How a three-helix minibinder sits on an HI0074-family protein, and what happened when its residues were changed

The target is the nucleotidyltransferase substrate binding protein HI0074 from Cellulosilyticum; the sequence used may be one domain of it. The binder is a 63-residue minibinder. Every structure and every outcome below was computed, not measured, so treat statements about binding as predictions rather than laboratory results.

Target sequence: METTFCREGKSLSYAELTQMLGNMIEKNILGELDQEALEKFYLRLFETTYAKIRDYLELKNYKVVNYRQGLLTASQVKLITKPEVWYEALERKNLIDQGKTTDHLRRFIIDTYYEEMRVLLSVLGEK
Starting design: SSQEELEELMEEYLAELIRSAMRAGKSNEEILEVFRERYPELIDIVEELIEELEEEEEEEEEQ

Predicted starting complex, target first:
């Protein structure tokens, strides 16, 4: 039962959900309280998208032994085209996991990582 | 599907925002008012999330 995102009785489309999520991240709805929520969301976003990368690579019989090696392999097989973005994403995840802040996270997500994630999910979801 | 995954991620983000607002002492009506003004299409899910998070808080207090 996953029709929780509705407007006037109709489910929002993928494009509408994507736009709304981007707007919520950019607008900082709750002020400084958004930072904690943003960081938790970011960790989930990274974990979800990396798992799809790992699953794809394993399906293609590549070994994945850690995050960084998986991203390198994904770049070598052209599953991702901007590995430097994903390496930065991993570093930011590691800082948050260590309880450290990472500067400009909202901007990184909106201007850089979100588009890479959208493209990856679209390619994988179409198969 | 990508749609379902996006919806799940969005629900998690909303839950974390609401949890943060509750920790800051905002009432349920204050939280709902923020979403009514900007994201009226989310009101139903926000109401559901508020109820779920309140139940979570009550269970922790009983322990």
């Amino acid at each position: 039962m996953e029709t929780t995102f509705c407007r006037e009785g109709k489910s929002l489309s993928y494009a509408e959900l994507t736009q709304m999520l981007g707007n919520m991240i950019e607008k900082n709805i709750l002020g400084e309280l958004d930072q904690e929520a943003l960081e938790k969301f970011y960790l989930r976003l990274f974990e979800t998208t990396y798992a799809k990368i790992r699953d794809y690579l394993e399906l293609k019989n590549y070994k994945v032994v850690n995050y960084r090696q998986g991203l390198l392999t994904a770049s070598q097989v052209k599953l991702i085209t901007k590995p430097e973005v994903w390496y930065e994403a991993l570093e930011r995840k590691n800082l948050i996991d260590q309880g450290k802040t990472t500067d400009h996270l909202r901007r990184f997500i909106i201007d850089t990582y979100y588009e890479e994630m959208r493209v990856l999910l679209s390619v994988l979801g179409e198969k | 599907s990508s749609q379902e995954e996006l919806e799940e991620l969005m629900e998690e983000y909303l839950a974390e925002l609401i949890r943060s607002a509750m920790r800051a002492g905002k009432s349920n009506e204050e939280i709902l008012e923020v979403f009514r003004e900007r994201y009226p299409e989310l009101i139903d899910i926000v109401e559901e999330l508020i109820e779920e998070l309140e139940e979570e808080e009550e269970e922790e207090e009983e322990q």

In the starting pose, the binder's first helix did most of the work. Binder L6, L9, M10, Y13, L14 and L17 lay along the target's helices, near residues such as Y14, L17, M24, A37 and F41, and on the loop residues F5 and L30. Acidic residues lined the same helix: binder E5 formed a salt bridge with target K52, and binder E12 formed one with target R44. The second helix added V34 against target I29. Y39, in the loop that follows, touched target M20, M24 and I29, and the third helix placed E41, L42 and I45 near target R7, M20, M24 and F5. The acidic tail made no listed contact.

1. The first variant carried E7G/E11Q/L17F/E41Y, and it was less likely to bind than the starting design, by the model. The starting design therefore stayed in place. Before the change, E7 and E11 touched target F5, L17 sat against target L30, D34 and A37, and E41 lay on R7 and M20. The variant had no pose reliable enough to show what replaced those contacts. With four replacements made together, the loss can't be assigned to any one of them.

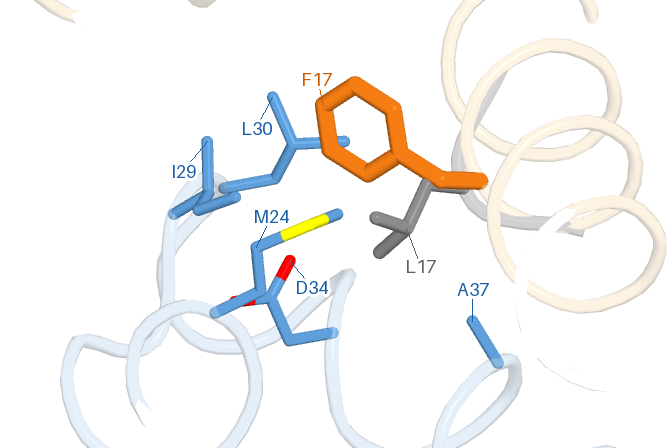
L17F, with the new side chain in orange laid onto the earlier pose, the old one in gray, and target M24, I29, L30, D34 and A37 in blue. In every panel, a dashed line is a polar contact in that particular model; the text goes by what most predictions agree on, which may be fewer bonds.

2. Next came L9G alone, which came out level with the best design so far in the prediction and was not carried forward. Binder L9 had rested on target F41, R44 and L45, while G9, with no side chain, only grazed F41 and R44. M10 picked up target L17, and A24 let go of L33. The new M10 contact may have offset part of the loss, though that is only an inference.

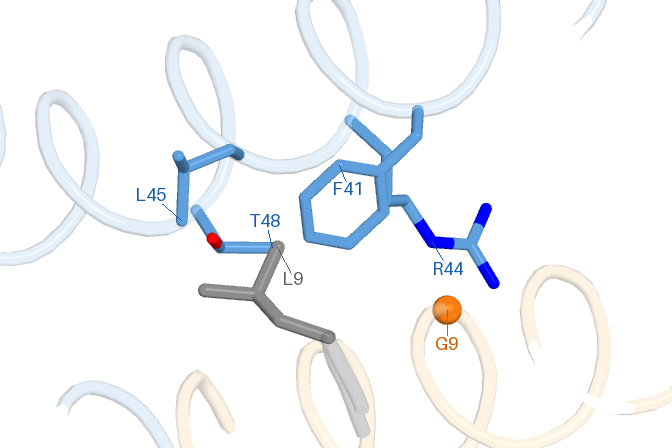
L9G, shown with target F41, R44, L45 and T48.

3. E16Y was then tried by itself. The model rated it about as likely to bind as the best design so far, so E16 was kept. The glutamate had lain against target A37 and K40; the tyrosine kept both and added F41, while binder A21 gained L30. A plausible reading is that the extra aromatic contact was balanced by the loss of a negative charge near K40.

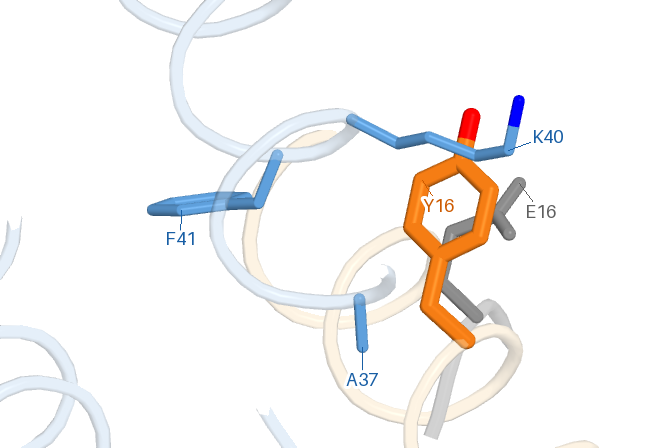
E16Y, shown with target A37, K40 and F41.

4. With E12Y/L17K/Y39R/I45H, the binder came out behind in the prediction, and none of the four was kept. E12 had paired with target R44, L17 had covered L30, D34 and A37, Y39 had touched M20, M24 and I29, and I45 had rested on F5. No dependable pose was available for the variant, so its new contacts are unknown. Losing the acid opposite R44 may have hurt, but the bundle doesn't isolate that.

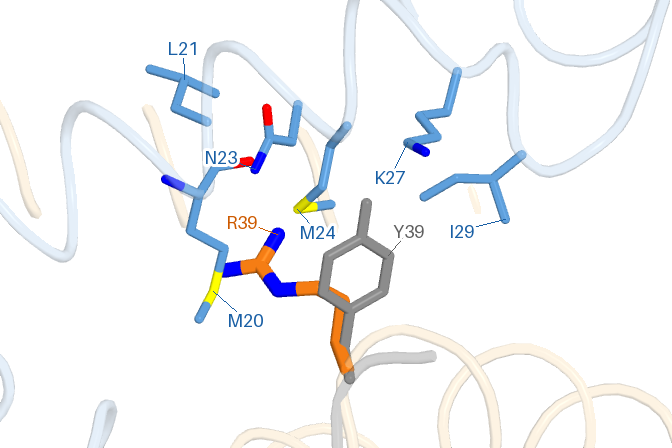
Y39R laid onto the earlier design's pose, with target M20, L21, N23, M24, K27 and I29.

5. The single replacement E41P made no clear difference to predicted binding, and the best design so far still had E41. That glutamate had touched target R7 and M20, whereas P41 held no lasting contact with the target. Binder M10 gained L17 elsewhere. The even result suggests that the E41 contacts contributed little in this version of the binder.

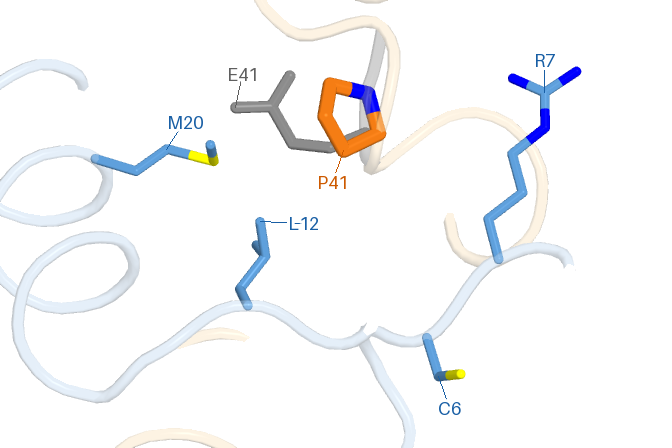
E41P, shown with target C6, R7, L12 and M20.

6. Y39F removed a single hydroxyl group, and the variant was far more likely to bind, by the model. It became the best design so far. Y39 had touched target M20, M24 and I29; F39 sat against N23, M24 and K27. Q3 and M10 both gained target L17, and A21 gained L30. On the other side, Q3 lost its hydrogen bond to the backbone of Y14, and E41 lost R7 and M20. Phenylalanine has no hydroxyl to keep satisfied at the interface, which may have helped, but the contacts don't explain so large a gain.

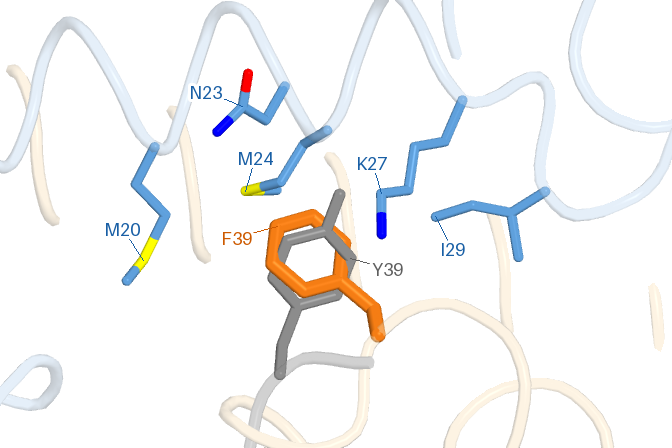
Y39F, shown with target M20, N23, M24, K27 and I29.

7. On that new background, E12D was tested alone and came out behind in the prediction, so E12 remained. Both side chains are acidic, and both formed a salt bridge with target R44. V34 gained L30 and F39 gained I29, while A21 lost L30. Aspartate is the shorter of the two, but nothing in these contacts accounts for the drop.

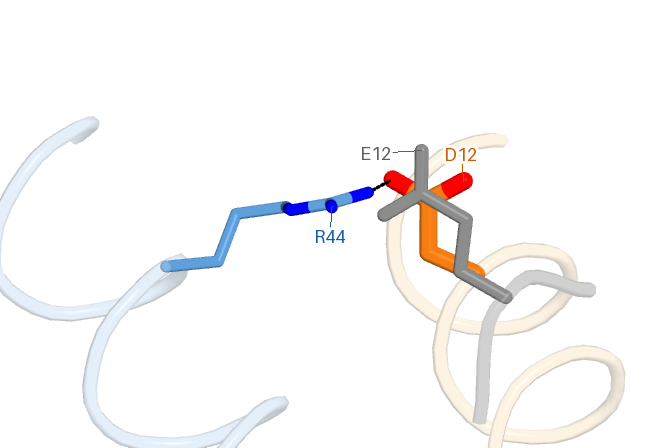
E12D, shown with target R44.

8. L6M/M10V/E12D/L17K went in together, and this variant was more likely to bind, by the model; all four replacements were carried forward. M6 kept target Y14, L17 and T18 but lost L21. V10 kept F5, L17 and L21 but lost M20 and M24. D12 still paired with R44. The largest change was at position 17, where leucine had covered L30, D34 and A37. K17 instead formed hydrogen bonds with N28 and with the backbone of I29 and G31, and touched I29, L30 and L33. Those polar contacts probably suit a loop with exposed backbone, yet the gain belongs to the set, not to K17 alone.

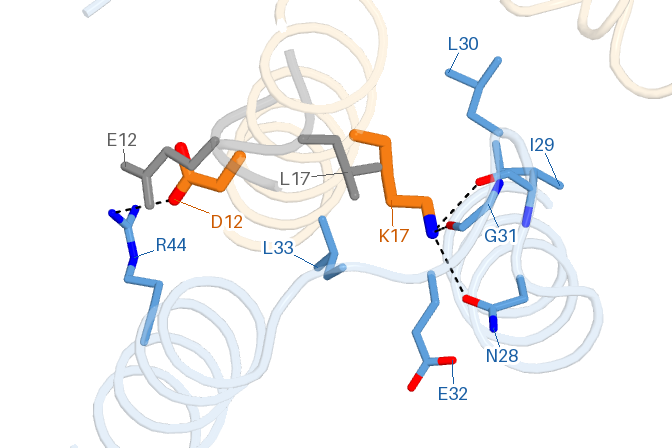
L17K and E12D, shown with target N28, I29, L30, G31, E32, L33 and R44.

9. Y13F left the prediction essentially unchanged, and Y13 was retained. Both rings sat among target L21, M24, I25 and F41, with F13 also reaching L33. L9 gained L21 and F41, while E5 lost its contacts with K52, including the salt bridge, and E7 lost L17. The likely inference is that the ring matters more here than the hydroxyl.

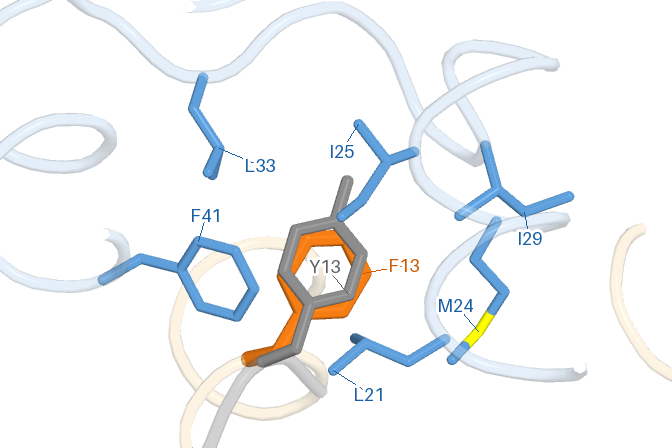
Y13F, shown with target L21, M24, I25, I29, L33 and F41.

10. E11R reversed the charge at one position, and the variant came out ahead in the prediction, becoming the best design so far. E11 had only skimmed target T3 and F5. R11 lay on E2 and F5, formed a salt bridge with E2 and hydrogen-bonded to the backbone of T3; binder E48 also gained a hydrogen bond to that backbone. Because this was a single replacement, the gain can be tied to it, and the likely reason is that a positive charge now faced the acidic E2.

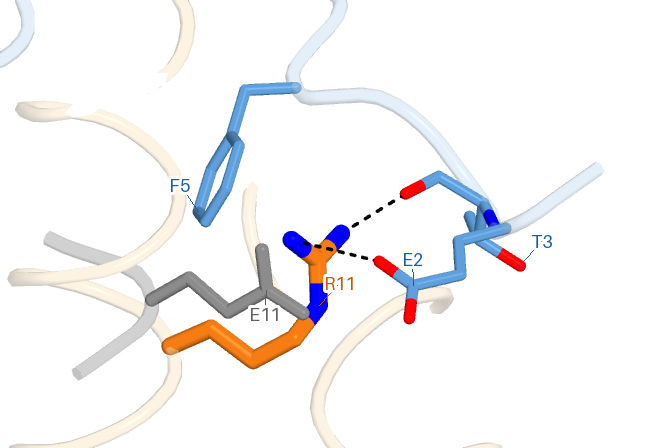
E11R, shown with target E2, T3 and F5.

11. L42I, a swap between two nonpolar side chains of equal size, was as likely to bind as its parent, by the model. L42 stayed. Leucine had touched target F5, M20 and M24; isoleucine kept F5 and M20 but not M24. The similar size and greasiness of the two probably explain why so little changed.

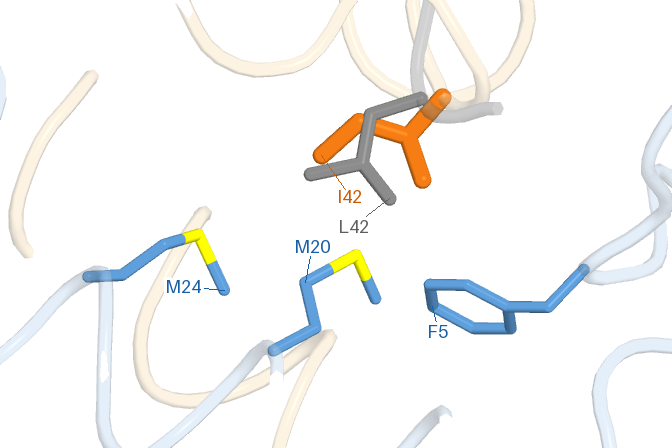
L42I, shown with target F5, M20 and M24.

12. V34R put a long, charged side chain on the second helix, and predicted binding became less likely. V34 was kept. The valine had rested on target I29 and L30, while R34 held only L30. Binder E48 also lost its hydrogen bond to the T3 backbone. The probable reason is that a charged group is a poor match for two nonpolar neighbors.

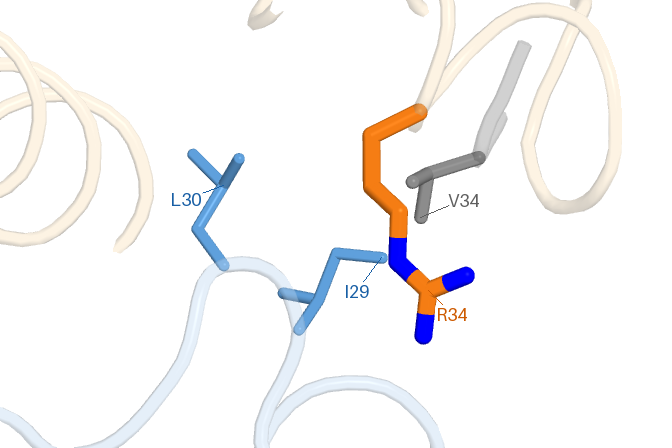
V34R, shown with target I29 and L30.

13. For L9N, the model gave a much lower likelihood of binding than for the best design so far, and L9 stayed. The leucine had sat among target L21, F41, R44 and L45; no trustworthy pose showed where N9 would go. Glycine at this position had been roughly neutral, though in an earlier background. One inference that fits both is that a polar amide among these mostly nonpolar neighbors costs more than an absent side chain.

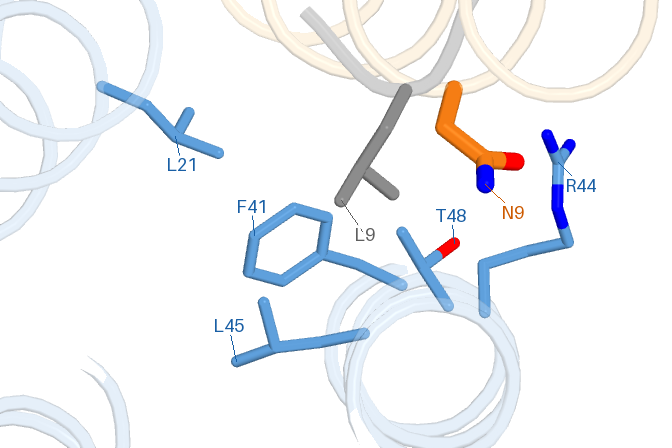
L9N laid onto the earlier design's pose, with target L21, F41, R44, L45 and T48.

14. E5L/E7H/R11N/Y13T fell far behind in the prediction and was dropped. The parent's E5 only brushed target T48, and E7 touched F5. R11 held E2 and the T3 backbone, and Y13 filled the space among L21, M24, I25, L33 and F41. The variant's own contacts could not be read with confidence. Losing both the arginine charge and the tyrosine ring would be expected to hurt, but the shares can't be separated.

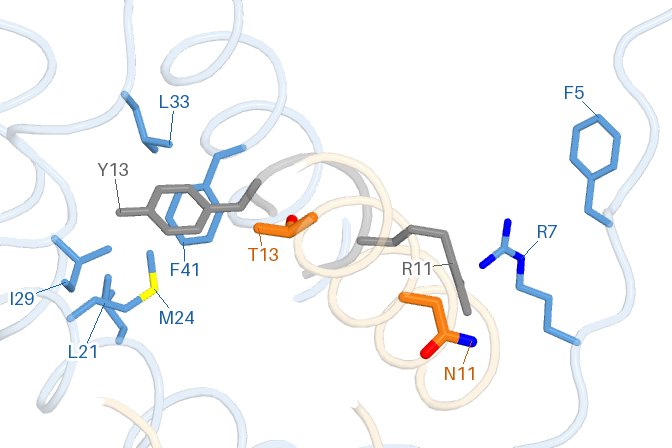
Y13T and R11N, shown with target F5, R7, L21, M24, I29, L33 and F41.

15. Another set, E7W/R11H/F35M/I45W, was also much less likely to bind, by the model, and the best design so far was unchanged. E7 had touched target F5, R11 had paired with E2, F35 had covered I29 and L30, and I45 had rested on T3, T4 and F5. The new side chains had no reliable placement. Two bulky tryptophans may have been hard to fit near F5, though any of the four could have been responsible.

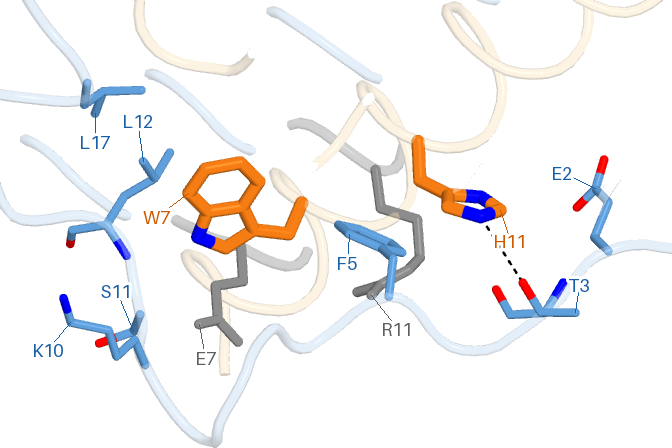
E7W and R11H, shown with target E2, T3, F5, K10, S11, L12 and L17.

16. F39Q came out even with its parent in the prediction, and F39 was kept. Phenylalanine had touched target M20, N23, M24 and I29; Q39 touched K27 and I29. Q3 gained S13 and L17, and E7 gained T4, but Q3 lost the Y14 backbone, R11 lost the T3 backbone and L14 lost M24. Perhaps the amide suited the neighborhood of the charged K27. Either way, an aromatic ring did not appear essential here.

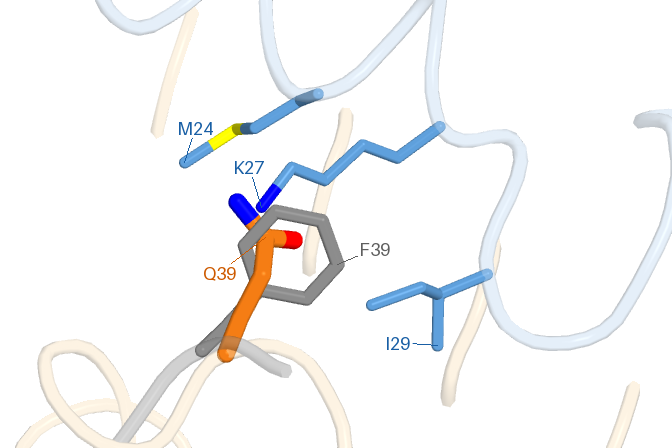
F39Q, with the old binder laid onto the new pose, and target M24, K27 and I29.

17. Q3N/E5D/M22L/R38E was more likely to bind, by the model, and all four replacements entered the best design so far. N3 kept a hydrogen bond to the backbone of target L12 and touched Y14 and L17. E5 had only grazed T48, while D5 hydrogen-bonded to Y14, touched T48 and formed a salt bridge with K52. Position 22 had no steady target contact before or after. R38 had placed a positive charge near K27, and E38 removed that clash. Better charge matching may have contributed, but the credit can't be divided. S2 lost its contacts with Y14 and K52.

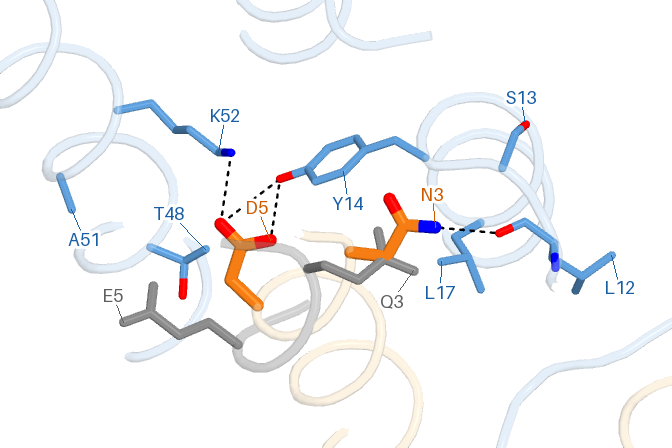
Q3N and E5D, shown with target L12, S13, Y14, L17, T48, A51 and K52.

18. E7D/R11V/D12Y/I45F came out behind in the prediction and was not carried forward. D7 gave up target F5 and L17 for a hydrogen bond to the T4 backbone. V11 touched F5 but lost R11's links to E2 and T3. Y12 lay on F41 and R44 without the salt bridge, and F45 reached M1, T4 and F5. E16 also lost its salt bridge with K40. The loss of paired charges is a reasonable suspect, with no single replacement isolated.

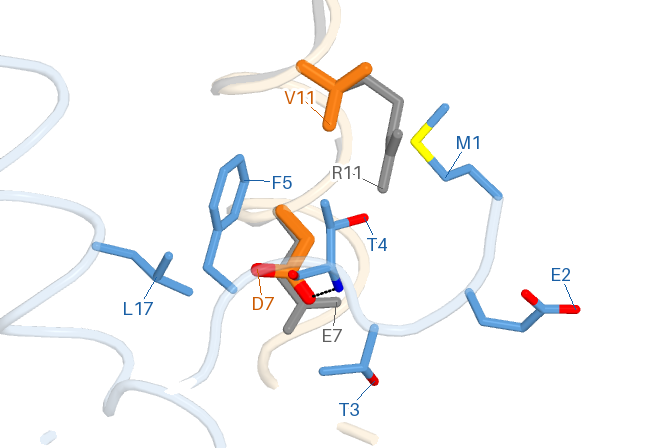
E7D and R11V, shown with target M1, E2, T3, T4, F5 and L17.

The overall best was the design from paragraph 17, which differed from the start by Q3N, E5D, L6M, M10V, E11R, E12D, L17K, M22L, R38E and Y39F. By the model, it was far more likely to bind than the starting design.

Final design: SSNEDMEELVRDYLAEKIRSALRAGKSNEEILEVFREEFPELIDIVEELIEELEEEEEEEEEQ

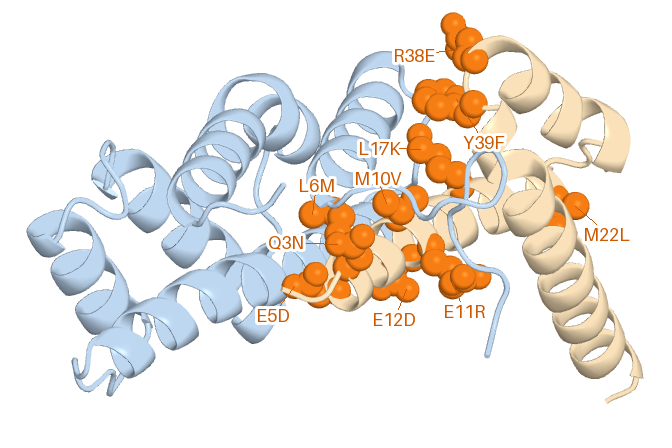
The whole final complex, with the target in pale blue, the binder in pale orange, and the side chains that differ from the start as orange spheres.

What does this target want from a binder? The predictions favor a first helix with a nonpolar face and well-placed charges around it. L9 and Y13 cover the stretch around target L21, F41 and L45. At position 9, asparagine was strongly disfavored, while glycine was tolerated in an earlier background. At 13, phenylalanine served about as well as tyrosine, and threonine appeared only in a set that fared badly.

Charge should answer charge. Arginine at 11, facing target E2, has the clearest support, since it gained on its own and every set that removed it fell behind. An acid at 12 pairs with R44, but the choice between glutamate and aspartate is unsettled: aspartate lost alone and gained within a set. Lysine at 17 suits the 28–31 loop in the final pose, yet it appeared in one losing set and one winning set. Aspartate at 5, near K52, also rests on a combined result.

On the rest of the binder, keep position 34 nonpolar against I29 and L30, and avoid arginine there. At 39, phenylalanine was strongly favored over tyrosine, while glutamine matched it. Position 42 accepts leucine or isoleucine near F5 and M20. Changes at 7 and 45 appeared only in losing sets, so keeping E7 and I45 is the cautious choice, not a proven need.